# Shaping a minibinder interface against an Acinetobacter CdiI protein

The target is a CdiI immunity protein domain-containing protein from Acinetobacter.

Target sequence: MTVLSVGDNEEVIHFFMGVSSHFESVFKNSKLDVNSLINSYYSKFTNERFVGIYGLAPENQELWEHWGYFEVALRVYYYEVLNHTPDKLAYIKWLNNFIEEYRTRQI

Starting binder: MTPREQRILELEGRLRYFENMIAGKSAQFRSAVRQLNAALAAGDAGSPANKQLQFDLGNEIVVLEGTIETAKERKRLLERLLAAARA

Folding the sequences together gives this model.
Amino acid sequence: MTVLSVGDNEEVIHFFMGVSSHFESVFKNSKLDVNSLINSYYSKFTNERFVGIYGLAPENQELWEHWGYFEVALRVYYYEVLNHTPDKLAYIKWLNNFIEEYRTRQI
Amino acid sequence: MTPREQRILELEGRLRYFENMIAGKSAQFRSAVRQLNAALAAGDAGSPANKQLQFDLGNEIVVLEGTIETAKERKRLLERLLAAARA
């Protein structure tokens, strides 16, 4: 099992443990190595050079806490499982469609 | 100011930040629920425009629930950290 590798800040580690739990809840029976996907997401979106290619600022704890566990779990899925490059408009369009489908299935 | 006192002030500030977020997001949640209920009760509830509004509000409600849940969990973490810092 892959160990979370999201730096040494206890609050950030705690946050991504919450993301991991929510990812597993949303994407049940996926057989995905969720911690590996989170590690890859974290490595990419905190890397100034990587995000700079796409005109974005590095992500941080304040931003992730604003989004929350559910949305960050969906971001991990979109960018790491579906292998999309950073594109805010494409992500928002996908996110809205996904949440709509997810919400109607929870009835 | 000592490092311990500085840590306590920082944690108190962050705790207040999450308290304000929970209050604000909860108000937005209640407003979205009221608007959804009104859209469902409207005479034009079946129209394409009203259906789109229903879906947008439903999605907003799901996002707000998630954000509120996270903020409450982060508040509880900060409360534990603050208690430890004050001990």

All complexes here are computer models, so structures and binding outcomes alike are predicted rather than measured.

## Along the two binder helices

The first design carries E69Q/R74K on helix 2. Binder E69 grazes target H22, while R74 forms a salt bridge with target E65, rests against F15, and hydrogen-bonds to H14 and the E11 backbone. The pair greatly underperforms the start in silico. No reliable complex emerges. Lysine may not reproduce arginine's spread of hydrogen bonds, though either substitution could be responsible.

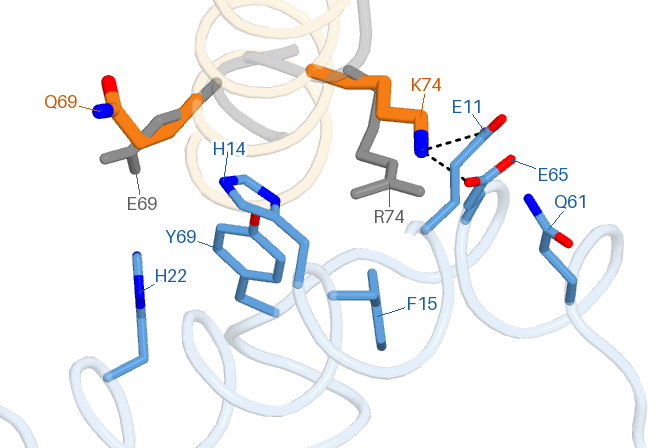
E69Q/R74K near target E11, H14, F15, H22 and E65, with old side chains gray, new ones orange and target residues blue. These views use one predicted model apiece and draw its polar contacts as dashes; only those that persist from model to model count as bonds in the text.

R14N/V63W replaces a helix 1 arginine that bridges target E11 and E65, and a valine that brushes target E71 and I99. The calculation strongly disfavors it and cannot place the binder with confidence. Lost charge pairing and crowding by tryptophan are both plausible causes.

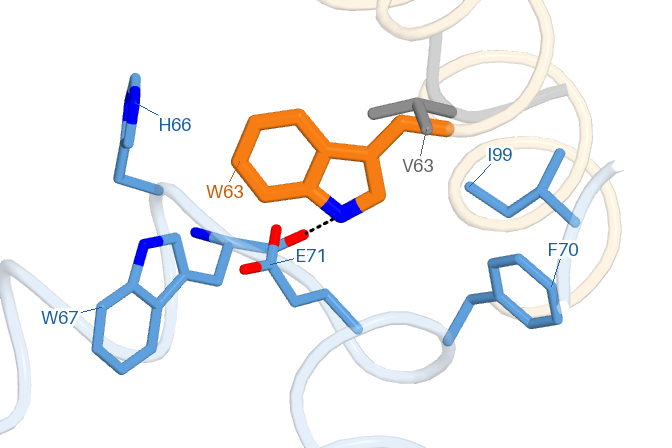
V63W beside target F70, E71 and I99.

In F18Y/T70I, the original phenylalanine lies against target E65, and the threonine sits on target G68 and Y69, hydrogen-bonding to the latter's backbone. Predicted binding is far weaker, with no dependable pose. Isoleucine lacks threonine's hydroxyl, which may matter, but its effect is not separated from the tyrosine's.

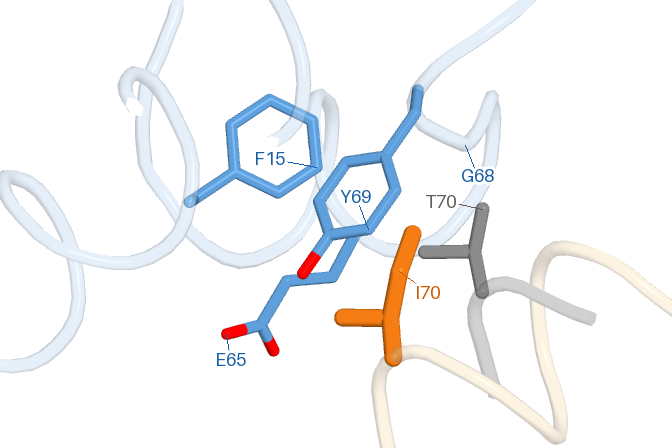
T70I beside target G68 and Y69.

T67Q alters a helix 2 residue in light contact with target H66 and W67. This design outperforms the start in silico and becomes the current lead. Glutamine keeps those glancing contacts and just reaches target E71, so a longer polar side chain may span the gap better.

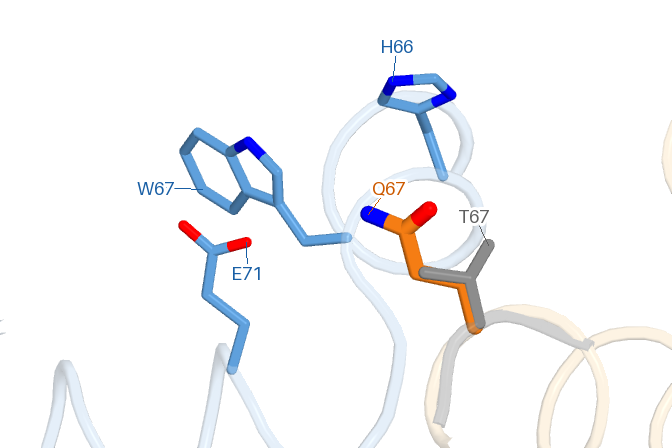
T67Q with target H66, W67 and E71.

Next comes M21I/L81N, where the methionine skims target E65 and H66 and the leucine leans on target E11. The modelled interaction gets much weaker. Neither replacement holds a lasting contact, and binder N59 loses its packing against target E100, although Q67 settles onto target W67. Reduced reach and nonpolar surface probably contribute.

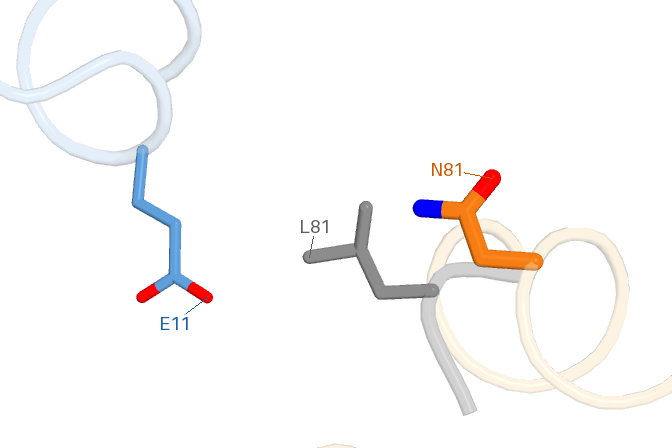
L81N near target E11.

R7T/G58W changes two marginal contacts, the arginine's with target E11 and the glycine's with target R103. It is far inferior to the current lead by the score, and its placement is uncertain. An indole may not fit where there was no side chain, though the lost positive charge could also count.

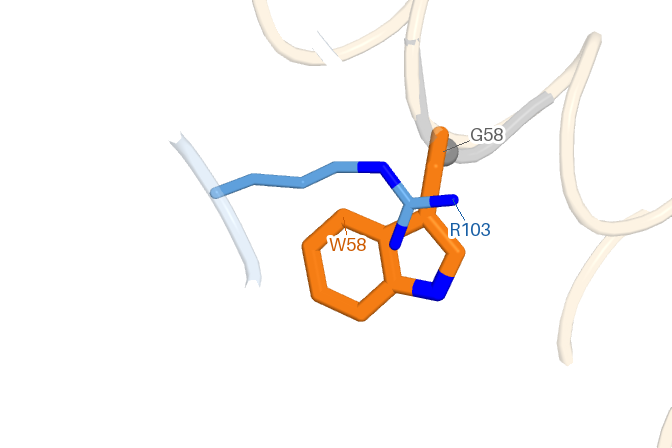
G58W near target R103, overlaid on the earlier design's pose.

## Facing target E11, E65 and Y69

R74M alone replaces the arginine that, in the current lead, pairs with target E65, contacts F15 and bonds to the E11 backbone. The design is predicted to bind much more weakly. No convincing complex forms, suggesting that with these neighbors the binder depends on the arginine's polar contacts.

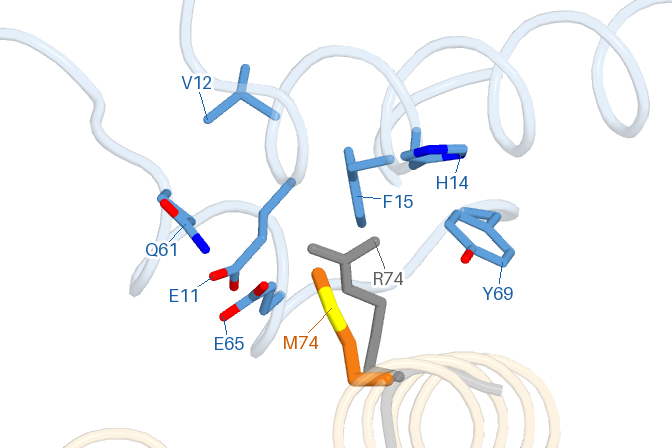
R74M overlaid on the earlier pose, near target E11, F15 and E65.

R14L puts leucine in place of the arginine bridging target E11 and E65. It underperforms badly in silico, leaving no trustworthy pose. A hydrocarbon cannot balance two carboxylates, which is the likely explanation.

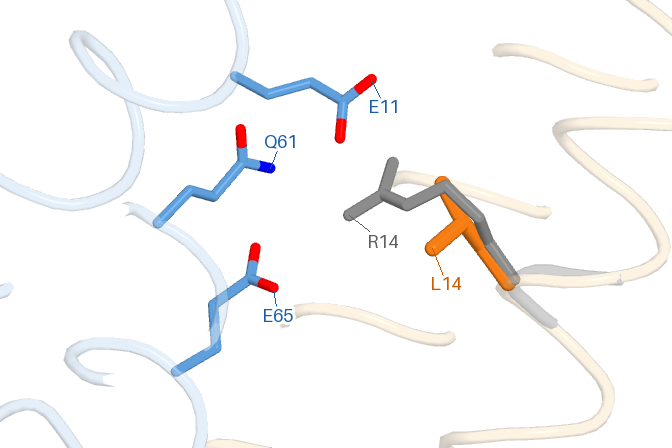
R14L overlaid on the earlier pose, near target E11, Q61 and E65.

E73D shortens a binder glutamate lying against target Y69. The calculation favors it, and D73 joins Q67 in the current lead. Aspartate keeps the packing and adds a hydrogen bond to that tyrosine, which binder R74 now also contacts. The shorter chain seems to position the same charge more usefully.

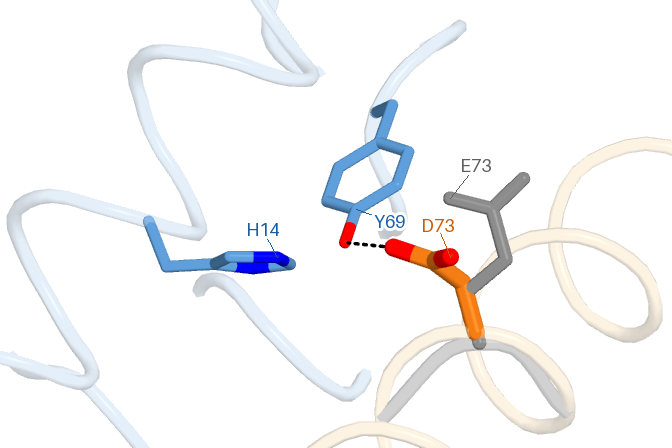
E73D with target H14 and Y69.

## Around the rim

F55D/G58D introduces two acids where the phenylalanine covers target N96 and E100 and the glycine just meets target R103. The score is essentially unchanged, so the current lead stays. Both aspartates form salt bridges with target R103, and binder K25 gains a hydrogen bond to target H66. However, D55 sits near target E100, and repulsion plus lost aromatic packing may cancel the gains.

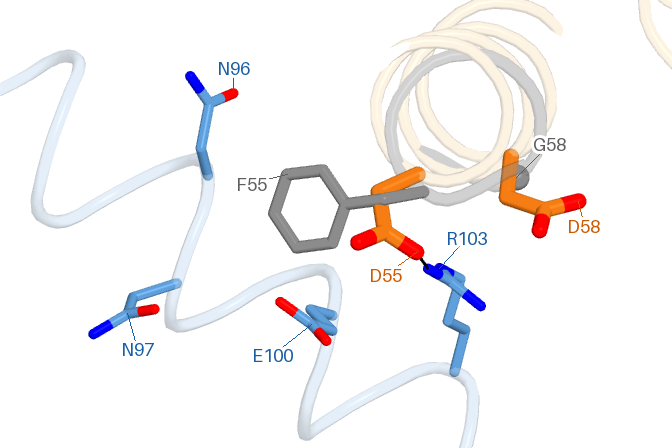
F55D/G58D with target N96, E100 and R103.

Y17W enlarges a helix 1 ring that lightly touches target E62. It ties with the current lead in silico and is not kept. Tryptophan lies against target E62 and H66, but the added contact brings no evident benefit.

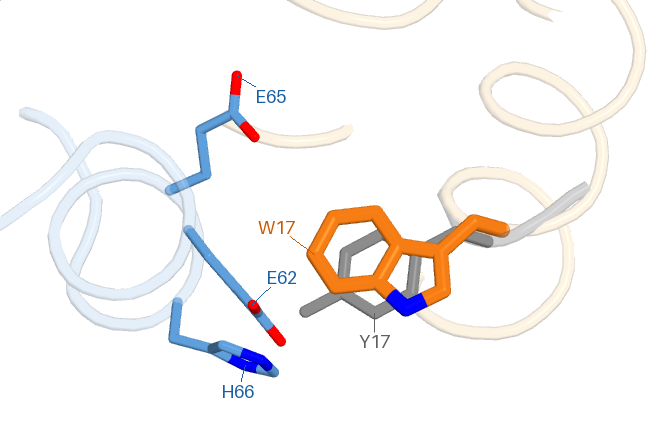
Y17W with target E62, E65 and H66.

In E10Y/L78I, binder E10 has no persistent partner and L78 only grazes target E11. The pair is superior by the score, and both substitutions carry forward. Y10 hydrogen-bonds to target E11, while I78 and R74 pack against it. Binder R7 gains a salt bridge to target E10, and L81 shifts onto that residue. Removing an acid near this acidic patch may help, as may the closer packing, but neither substitution is tested alone.

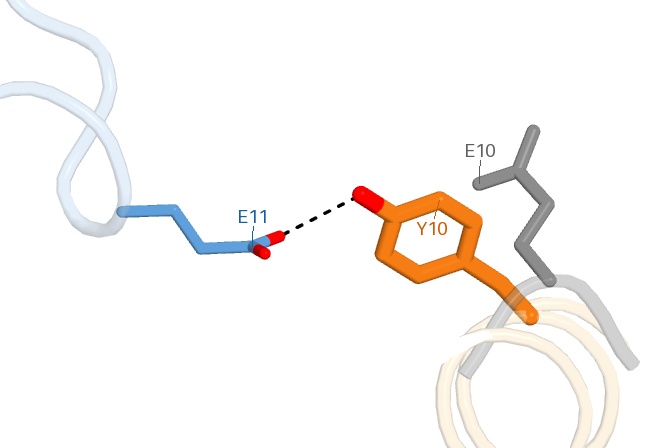
Binder E10Y beside target E11.

F55Y adds a hydroxyl to the ring resting on target N96 and E100. Predicted binding is about the same, and F55 stays. A backbone hydrogen bond with target R103 replaces the packing, apparently an even trade.

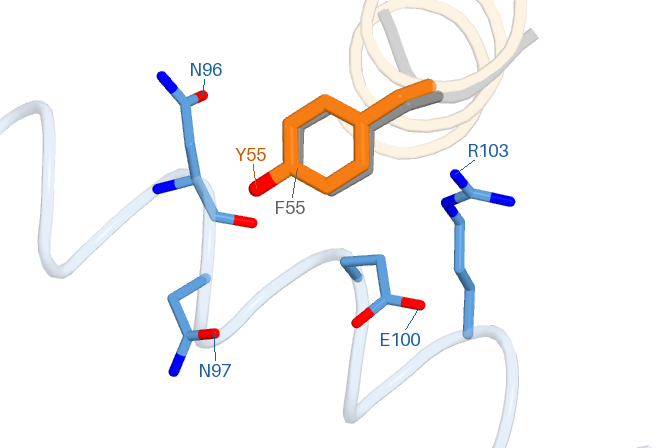
F55Y with target N96, E100 and R103.

L9A/R80Q changes a leucine with no stable target contact and an arginine that skims target H14. The calculation has no real preference, so the current lead holds. Neither new residue engages the target, consistent with both positions being peripheral.

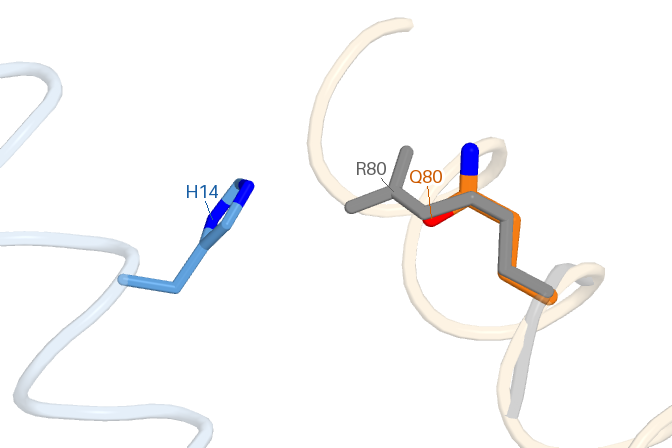
R80Q near target H14.

R14A/M21Y alters the arginine paired with target E11 and E65 and the methionine brushing target E65 and H66. The modelled interaction gets weaker. Y21 bonds to the target H66 backbone, but A14 has no steady partner, and binder R7 and L81 let go of target E10. The new bond probably cannot repay the lost salt bridges.

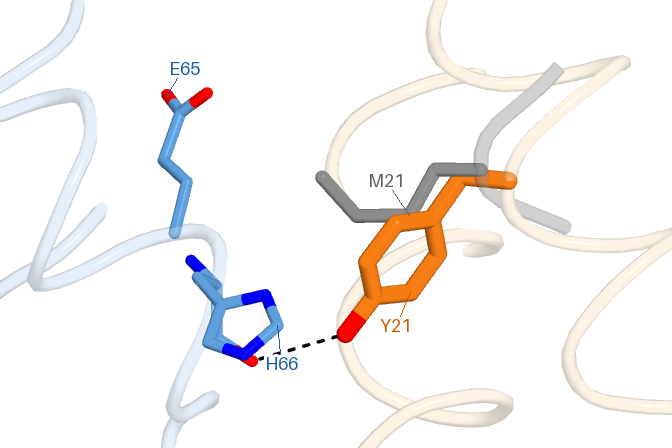
M21Y with target E65 and H66.

A49P affects a helix 2 alanine that makes no regular contact with the target. The design is level by the score and is not retained. Proline makes no steady contact either, and the backbone seems to tolerate it here.

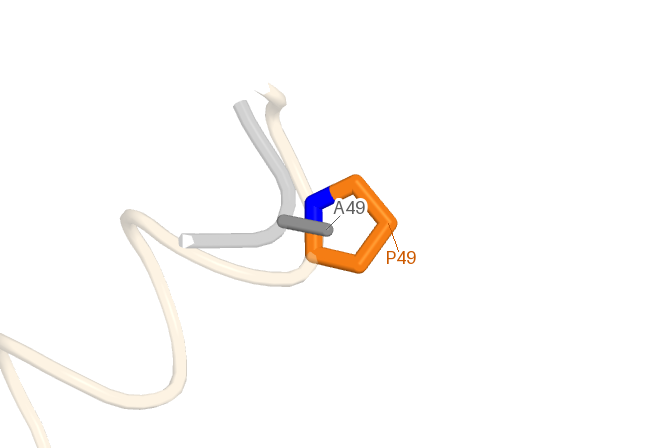
A49P, with no target residue close enough to draw.

## The nonpolar patches and neighboring glutamates

V63L/R74M changes a valine barely reaching target I99 and the arginine that now contacts target E11, H14, F15, E65 and Y69. The design is predicted to bind more tightly and becomes the current lead. L63 nestles against target F70 and I99, and M74 against target E11 and F15. Target E65 gains a hydrogen bond from binder Y17 and packing from M21, while binder D73 bonds to target H14.

R74M alone was strongly disfavored earlier, so context matters. Neighbors appear to take over the arginine's polar duties, but whether L63, the intervening substitutions or both make this possible is unresolved.

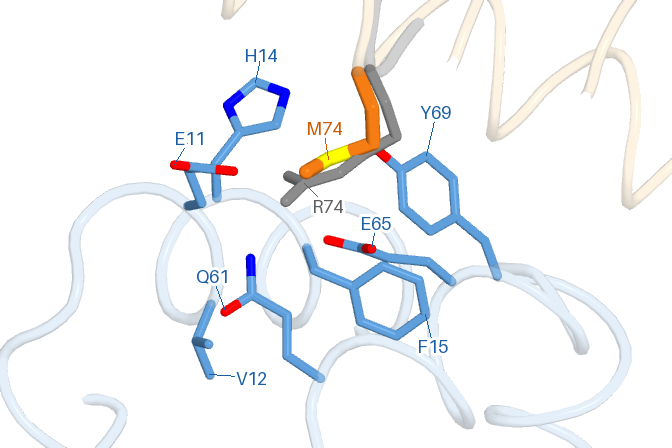
R74M among target E11, H14, F15, E65 and Y69.

R14N, on its own, puts a short neutral amide where arginine still bridges target E11 and E65. It is heavily disfavored by the calculation, and no credible pose remains. As with leucine and alanine, the likely deficit is charge and reach.

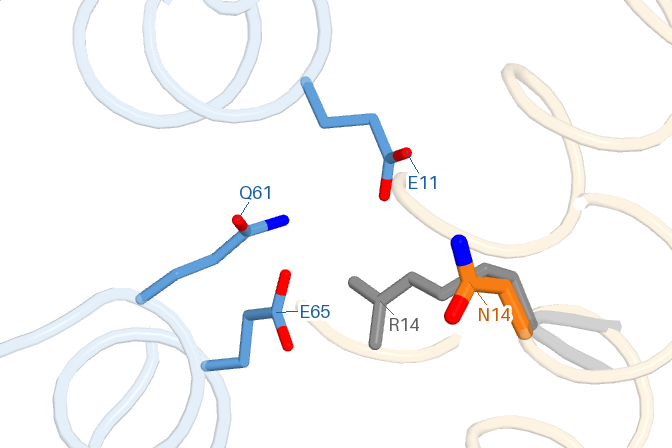
R14N overlaid on the earlier pose, near target E11, Q61 and E65.

## The whole interface

The best design is E10Y/V63L/T67Q/E73D/R74M/L78I. It far outperforms the start in silico, and its interface is confidently modelled.

Final sequence: MTPREQRILYLEGRLRYFENMIAGKSAQFRSAVRQLNAALAAGDAGSPANKQLQFDLGNEIVLLEGQIETAKDMKRLIERLLAAARA

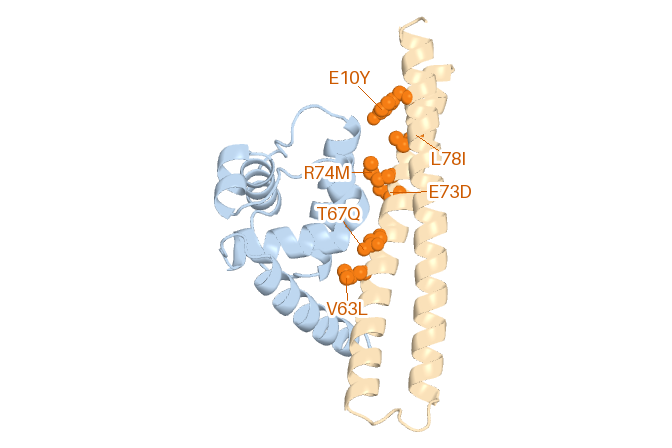
The final complex, with the target pale blue, the binder pale orange and side chains that differ from the start as orange spheres.

The predictions most clearly favor arginine at binder position 14, between target E11 and E65, since every design lacking it fares worse. In the best model it is flanked by R7 pairing with target E10, and by tyrosines at 10 and 17 hydrogen-bonding to target E11 and E65.

On helix 2, they favor a short acid at 73 for target Y69 and H14, and glutamine at 67. The best model also has nonpolar side chains at 62 and 63 against target F70 and I99, and at 74, 77, 78 and 81 along the target helix spanning E10 to F15. Small polar residues, N59 and T70, bond to the target backbone.

The calculations argue against removing R74 without compensating contacts. From paired substitutions only, they also caution against tryptophan at 58 or 63, isoleucine at 70 and asparagine at 81. Extra contacts at the rim, even salt bridges to target R103, need not improve predicted binding.